# Minibinder interface with a Prevotellaceae Abi-like protein

The target is an Abi-like protein from Prevotellaceae, possibly a single domain of it.

Target sequence: MTRPFNKHYSSPRISQYFDLQIKPFESWLTIITLTRNACCHHAHVWNKRNTIRAMIPNTMLRPWITLPTDSLRIYFNLCIIKYFVDVISQNNHMKKNLLDLLAQFPNIDIQAMGFPSNWEQEPIWQN

Starting binder sequence: MEEESEEEREKRELKKEAEEVLKELRSEREDDMTEEEFDEMNRERLEELRKEGGSDLDEFMVALMIEFRGKLLSDFEKKLKEIIDSV

Computed backbone of the complex, before any changes:
């Protein structure tokens, strides 16, 4: 095997629209697509799936995270989703909907899911 | 053939890139479901967990995926199509 996937479609303009470097952009899209595929496969995929480790951008042009975060846990995936949603829909309700859901399940240990103690104060969650 | 302005060229290249990203996203997807079908599948999954007495964590994780991951991909594809159609 000597050919990469046809996935290096080199989308500098699209990644620039999202203020991301090309490789992190492609990495983050792959993570979101794999998560959808996992939803289609039923039981046990929700909290057990190994995710491809996201590429971390060298610089961030938009509000992001500042606290140490495990890129293999669900919290990091939520941050990726929030980043994209903020670009696509500026008046999104993602933070509110997440807080409402957490209120429905107050006994869940969100720190085990990767949420740092001060996560609501992170720049990505301050819109 | 008319000469393209720089702005027209950039729009054409943006459309081409959006088409390639959309193509790659769809090739990586394992399902052919519409967004309505996907949402219905996940709602049925959530009901099954509630009937089986699934843990709060399992129920939370399904609800989280319904809210954020499935819809995001659909919204992202709609945005790419808007870019494609605007050129």
């Amino acid at each position: 095997m000597t050919r990469p996937f046809n996935k290096h479609y080199s989308s500098p303009r699209i990644s620039q629209y999202f203020d991301l470097q090309i490789k992190p952009f492609e990495s983050w899209l792959t993570i979101i697509t794999l998560t959808r595929n996992a939803c289609c496969h039923h039981a046990h995929v929700w909290n057990k799936r190994n995710t491809i480790r996201a590429m971390i951008p060298n610089t961030m042009l938009r509000p992001w995270i500042t606290l140490p975060t495990d890129s293999l846990r669900i919290y990091f995936n939520l941050c990726i989703i929030k980043y994209f949603v903020d670009v696509i829909s500026q008046n999104n309700h993602m933070k509110k909907n997440l807080l409402d859901l957490l209120a429905q399940f107050p006994n869940i240990d969100i720190q085990a899911m990767g949420f740092p103690s001060n996560w609501e104060q992170e720049p990505i969650w301050q819109n | 053939m008319e000469e393209e302005s720089e702005e027209e060229r950039e729009k054409r290249e943006l459309k081409k890139e959006a088409e390639e990203v959309l193509k790659e996203l769809r090739s990586e997807r394992e399902d052919d479901m519409t967004e309505e079908e996907f949402d219905e599948m996940n709602r049925e999954r959530l009901e099954e967990l509630r009937k089986e007495g699934g843990s709060d964590l399992d129920e939370f994780m399904v609800a989280l995926m319904i809210e954020f991951r499935g819809k995001l991909l659909s919204d992202f594809e709609k945005k790419l199509k808007e870019i494609i159609d605007s050129v």

All structures and effects described here come from computational prediction, and none has been confirmed by experiment.

## Binder helices 1 and 3

The first mutant combines V21S and K79V. In the starting binder, which is the initial reference, Val21 rests against target Ile14, and Lys79 packs against and hydrogen bonds to target Tyr17. The predicted effect on binding is detrimental. Ser21 only grazes Ile14, while Val79 touches target Tyr17 and Ile88 but cannot hydrogen bond through its side chain. Binder Glu10 also loses its salt bridge to target Arg13. Either replacement could be responsible.

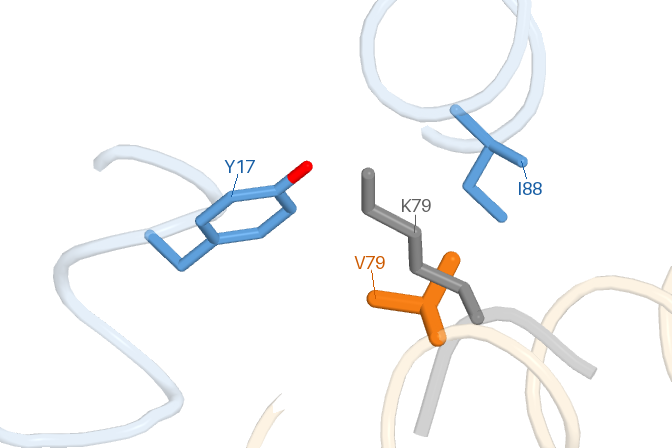
K79V beside target Tyr17 and Ile88, with the old side chain gray, the new one orange and target residues blue. The close-ups each come from a single predicted structure, whose polar contacts are dashed; the discussion ignores those that don't recur across predictions.

E28N and L57D come next. Binder Glu28 hydrogen bonds through its backbone to target Asn37, and Leu57 lies against target Ile108. The modelled complex is likely tighter than with the reference, so both replacements are carried forward. Asn28 and Asp57 keep the same partners, which leaves the gain unexplained by contacts.

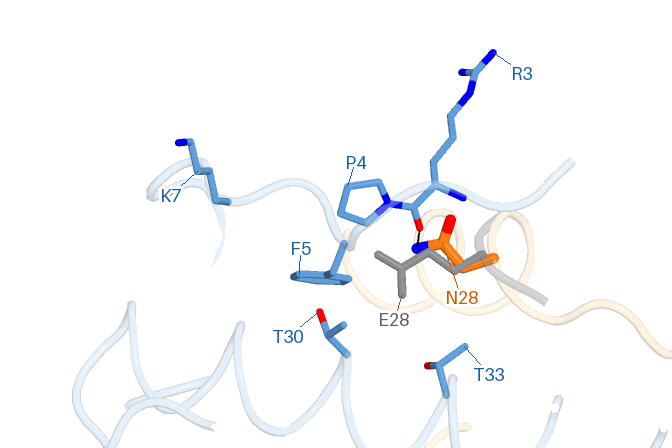
E28N with target Arg3, Pro4, Phe5, Lys7, Thr30 and Thr33.

R29Q is paired with F60L. Binder Arg29 sits near the like charge of target Arg36, while Phe60 fills a hydrophobic patch of target Leu101, Leu102, Phe105, Ile108 and Met113. Predicted binding is lower. Gln29 packs against Arg36 without the repulsion, and Leu60 still reaches the whole patch. The smaller leucine may fill it less well than an aromatic ring, although neither replacement is tested alone.

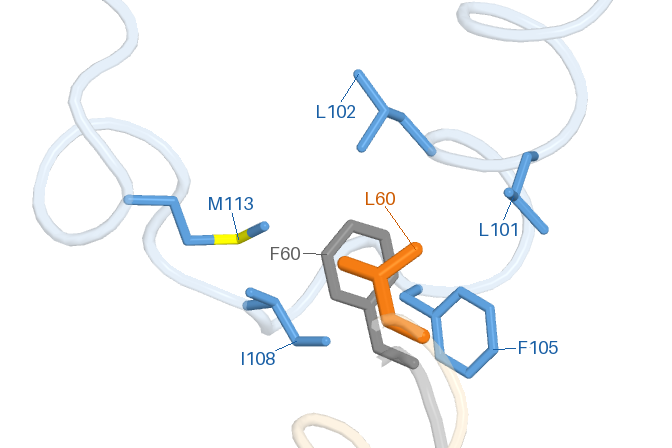
F60L among target Leu101, Leu102, Phe105, Ile108 and Met113.

## Helix 2 and the flanking helices

L49I alters a helix 2 residue that only brushes target His44. Compared with the reference, it is predicted to preserve affinity, and it is not adopted. Ile49 is just as peripheral, so the branching of this side chain probably matters little.

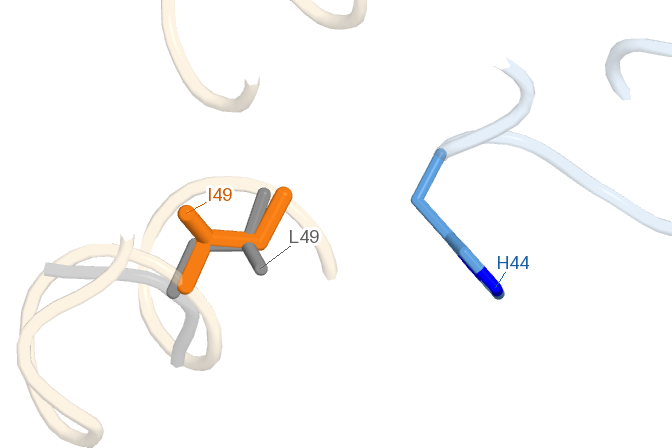
L49I near target His44.

The next mutant replaces two aromatic residues, through F38M and F60V. Binder Phe38 covers target Arg36, Cys39 and Cys40, and Phe60 occupies the patch around target Leu101. The computed effect on binding is unfavorable. Met38 no longer reaches Cys39, and Val60 retains only target Phe105 and Ile108. Both mutants that shrink position 60 fare worse, suggesting a need for bulk there, though each carries a second replacement.

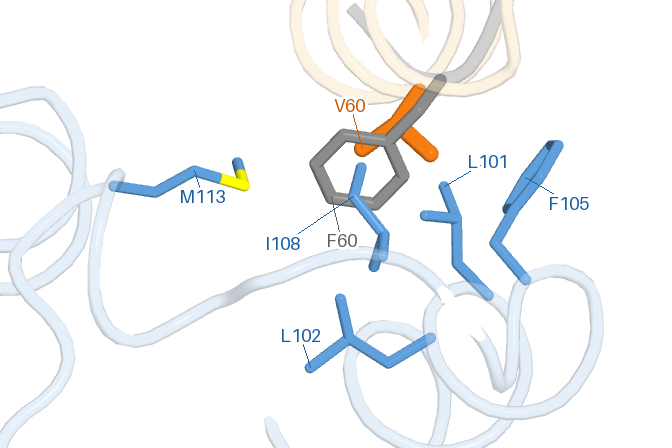
F60V with target Leu101, Leu102, Phe105, Ile108 and Met113.

E24L removes a charge from helix 1, where binder Glu24 touches target Phe5. The predicted complex is likely no different in strength, and the reference stays. Leu24 turns to target Glu26 and Leu29, while binder Phe76 loses touch with target Ile32 and Phe84. The gains and losses may cancel.

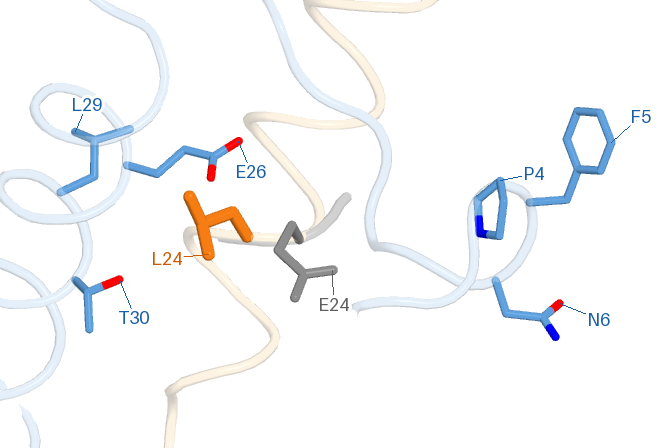
E24L with target Pro4, Phe5, Asn6, Glu26, Leu29 and Thr30.

M65I puts a branched side chain in helix 3, where binder Met65 meets target Cys39 and Trp46. Modelled binding is steady, and the replacement is set aside. Ile65 keeps Cys39 but not Trp46, which suggests that this contact with the tryptophan is dispensable.

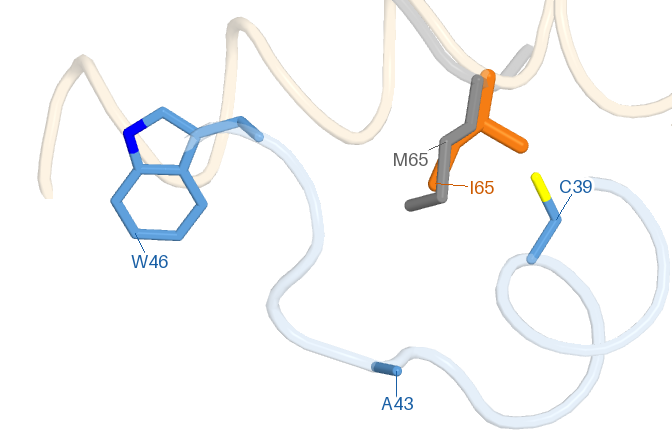
M65I with target Cys39, Ala43 and Trp46.

N28S and N42R are made together. Binder Asn28 has its backbone bond to target Asn37, and Asn42 is in marginal contact with target Cys39. The pair is predicted to reduce affinity. Ser28 keeps the bond and adds contact with target Thr33, while Arg42 finds no stable partner. Extra positive charge may be unwelcome on the side facing target Arg36, but the contacts show no clear cause.

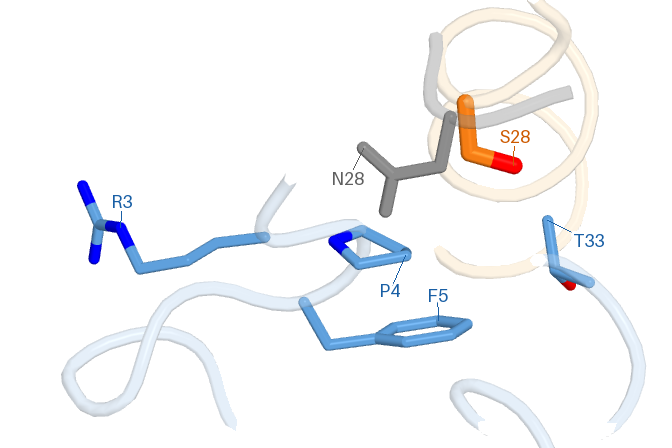
N28S with target Arg3, Pro4, Phe5 and Thr33.

## Around target Arg13, Arg36 and Cys39

E17R and D31N each remove an acid. Binder Glu17 lies along target Ser10 to Arg13, hydrogen bonds to the backbone of Arg13 and Ile14, and forms a salt bridge with Arg13. Binder Asp31 pairs with target Arg36 and touches Cys40. The predicted effect on binding is detrimental. The binder shifts on the target, with Arg17 now bonding to target Thr30 and Asn31 lacking a steady contact. The two acids plausibly help position the binder against the target's arginines, although their contributions cannot be separated.

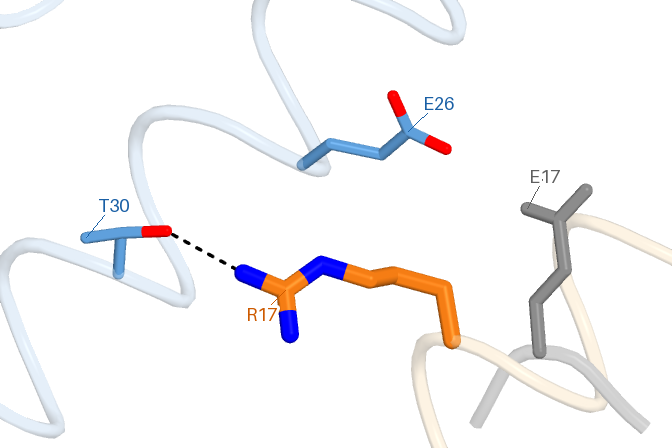
E17R with target Glu26 and Thr30, showing the old binder superimposed on the new pose.

M65Q places a polar side chain of similar length where binder Met65 touches target Cys39 and Trp46. The computed complex is likely tighter, and this mutant becomes the reference. Like isoleucine, Gln65 keeps only Cys39, so leaving Trp46 cannot by itself explain the gain. Hydrogen bonds appear from binder Arg45 to the backbone of target His42 and from binder Arg69 to target Asn77. The amide may help by letting these polar neighbors settle.

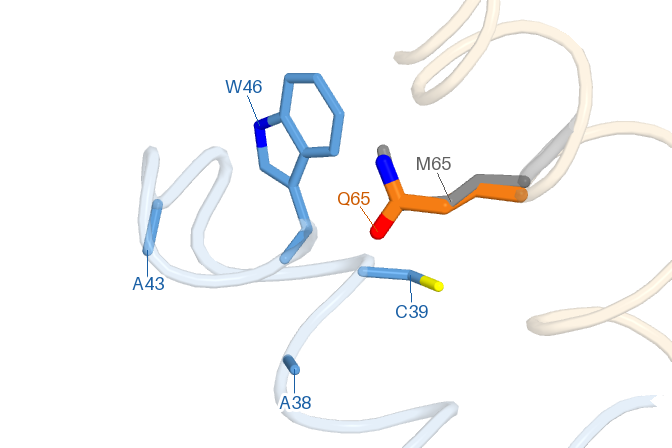
M65Q with target Ala38, Cys39, Ala43 and Trp46.

N28E and D57L restore the starting residues at two positions, where binder Asn28 bonds through its backbone to target Asn37 and Asp57 touches target Ile108. Predicted binding is steady, so the reference keeps Asn28 and Asp57. Both contacts survive, and Glu28 also meets target Thr33. The earlier benefit of Asn28 and Asp57 therefore seems to depend on context, since it is not evident with Gln65 present.

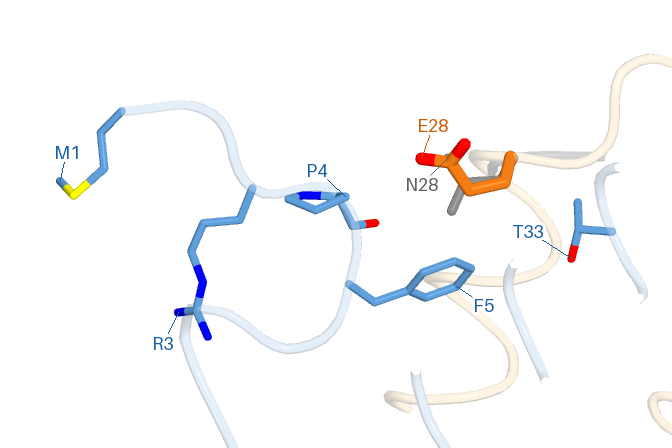
N28E with target Met1, Arg3, Pro4, Phe5 and Thr33.

E10D is combined with L80R. Binder Glu10 forms a salt bridge with target Arg13, and Leu80 packs against target Ile14. This mutant is predicted to reduce affinity sharply. The shorter Asp10 touches target Pro12 and gives up the bridge, Arg80 has no lasting contact, and binder Glu17 loses target Ser11 and Pro12. Losing a charge pair while bringing a positive charge near Arg13 and the nonpolar Ile14 could account for the drop.

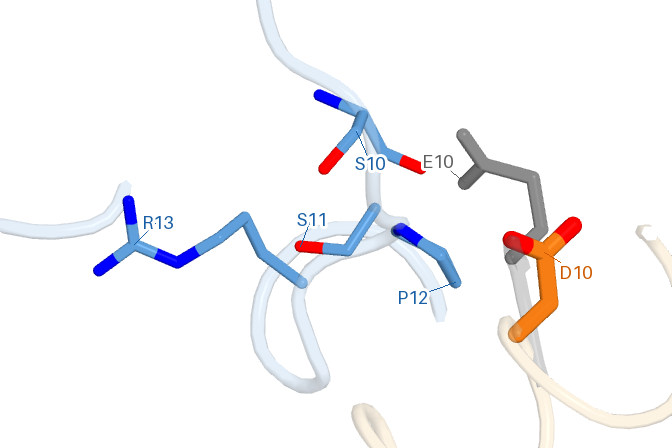
E10D with target Ser10, Ser11, Pro12 and Arg13.

E67R reverses the charge of binder Glu67, which touches and hydrogen bonds to target Asn97. Its modelled effect on binding is neutral, and the reference is unchanged. Arg67 only skims target Asn97, Leu101 and Gln104, and binder Leu80 slips away from target Ile14. Neither that packing nor the bond to Asn97 appears essential.

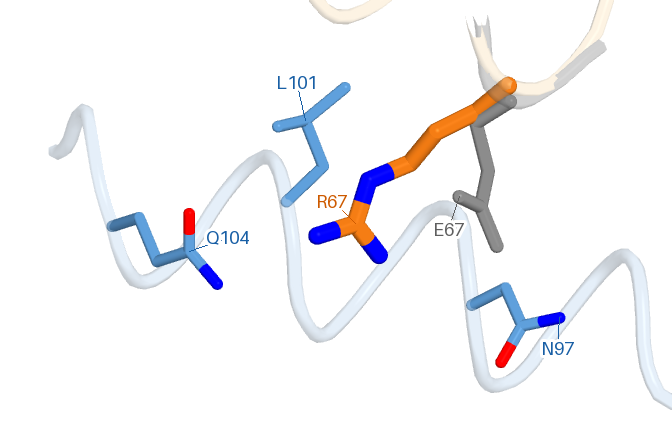
E67R with target Asn97, Leu101 and Gln104.

A18G and D31L follow. Binder Ala18 sits against target Ile14, and Asp31 bridges to target Arg36 while touching Cys40. The predicted complex is likely far looser than with the reference. Gly18 hardly reaches Ile14, and binder Val21 loses it too. Leu31 retains Cys40 but cannot form the salt bridge. Glycine may also destabilize helix 1, so either replacement could contribute, though both mutants lacking Asp31 fare worse.

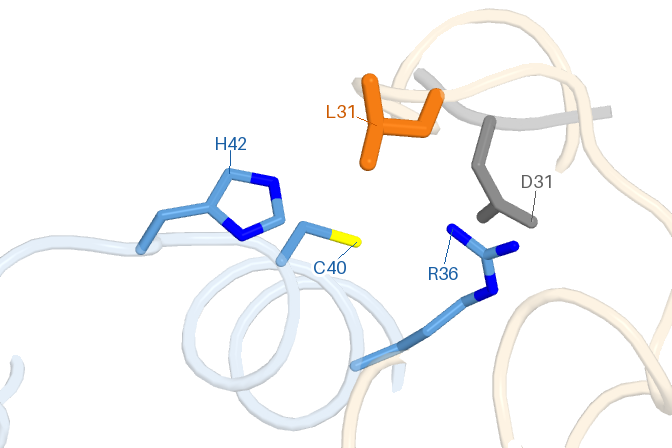
D31L with target Arg36, Cys40 and His42.

L14H and N28T both lie in helix 1. Binder Leu14 packs against target Arg13 and Ile14, and Asn28 holds the backbone bond to target Asn37. Computed binding is lower. Thr28 keeps that bond and adds another to target Thr33, whereas His14 retains only Arg13 and binder Arg45 loses its contacts with target His42. Poorer nonpolar cover for Ile14 is a plausible cause, but the threonine cannot be excluded.

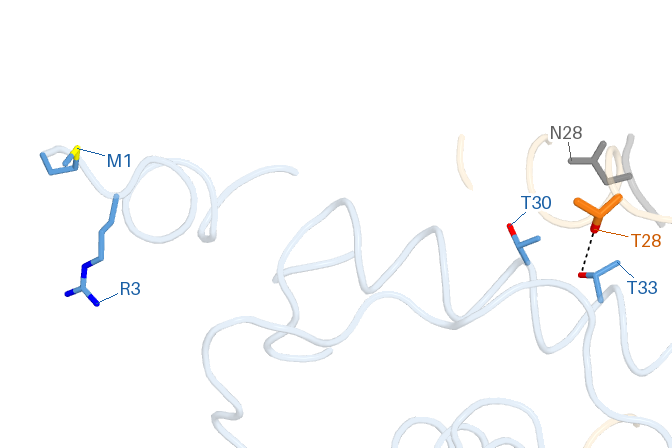
N28T with target Met1, Arg3, Thr30 and Thr33.

## Helix 3 against target Leu101 and Phe105

A63L is combined with E67R. Binder Ala63 touches target Leu101, and Glu67 hydrogen bonds to target Asn97. Compared with the reference, the pair is predicted to enhance affinity, and both are carried forward. Leu63 spans target Leu101 and Phe105, while Arg67 only brushes Leu101 and Gln104. Because E67R alone is neutral, the gain probably comes from the leucine covering more of the hydrophobic patch, though the two might cooperate.

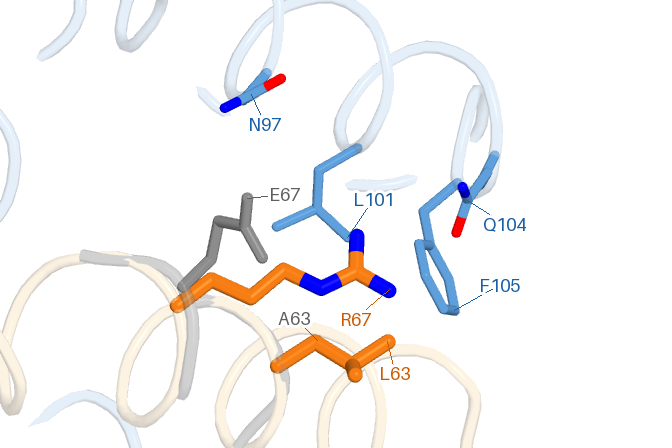
A63L and E67R with target Asn97, Leu101, Gln104 and Phe105.

E59I makes a nonpolar replacement where binder Glu59 lies against target Phe105. The predicted effect on binding is neutral, and Glu59 stays. Ile59 touches the same ring and nothing new, suggesting that the aliphatic stretch of glutamate already serves at this edge.

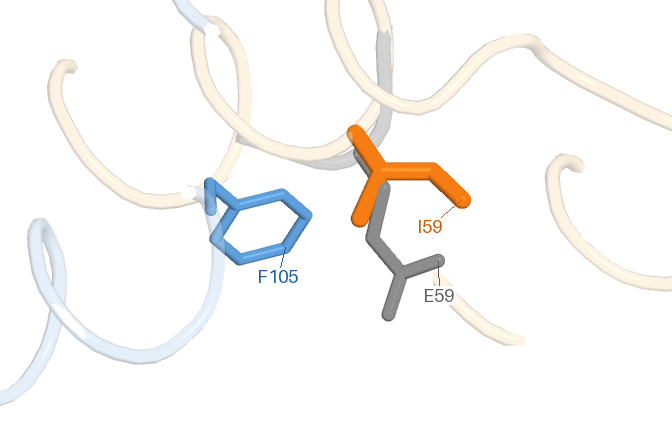
E59I beside target Phe105.

## The interface as a whole

The best design carries E28N, L57D, A63L, M65Q and E67R. It is predicted to bind far better than the starting binder, and its interface is modelled with confidence.

Final binder sequence: MEEESEEEREKRELKKEAEEVLKELRSNREDDMTEEEFDEMNRERLEELRKEGGSDDDEFMVLLQIRFRGKLLSDFEKKLKEIIDSV

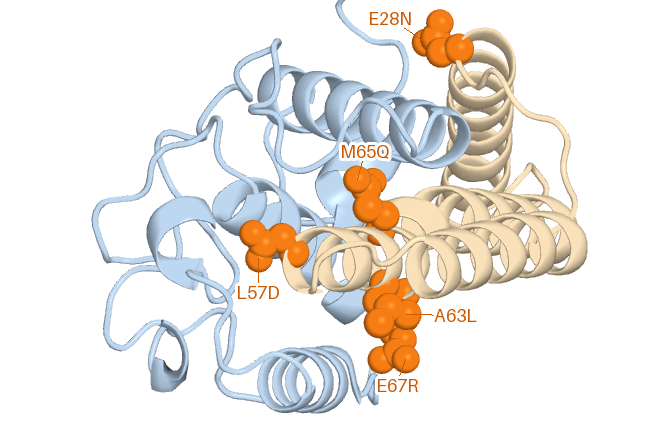
The final complex, with the target pale blue, the binder pale orange and side chains that differ from the start as orange spheres.

The predictions favor large nonpolar side chains along binder helix 3. Phe60 fills the target patch of Leu101, Leu102, Phe105, Ile108 and Met113, and Leu63 extends the cover. Binder Leu64, Phe68, Leu72, Leu73 and Phe76 continue the packing, although they are never varied. At position 65, beside target Cys39, glutamine is favored over methionine or isoleucine.

Elsewhere the models favor acids facing the target's arginines, with binder Glu10 and Glu17 at Arg13 and Asp31 at Arg36. They also favor nonpolar binder residues at 14, 18 and 21 around target Ile14, and keeping Phe38 over target Cys39 and Cys40. These preferences rest on paired replacements, so they are less certain individually. Binder positions 24, 49, 59 and 67 tolerate the alternatives tried, and position 28 keeps its backbone bond with each side chain placed there.

The predictions argue against shrinking Phe60, shortening or removing the paired acids, adding positive charge near target Arg13, and putting glycine or polar residues against target Ile14.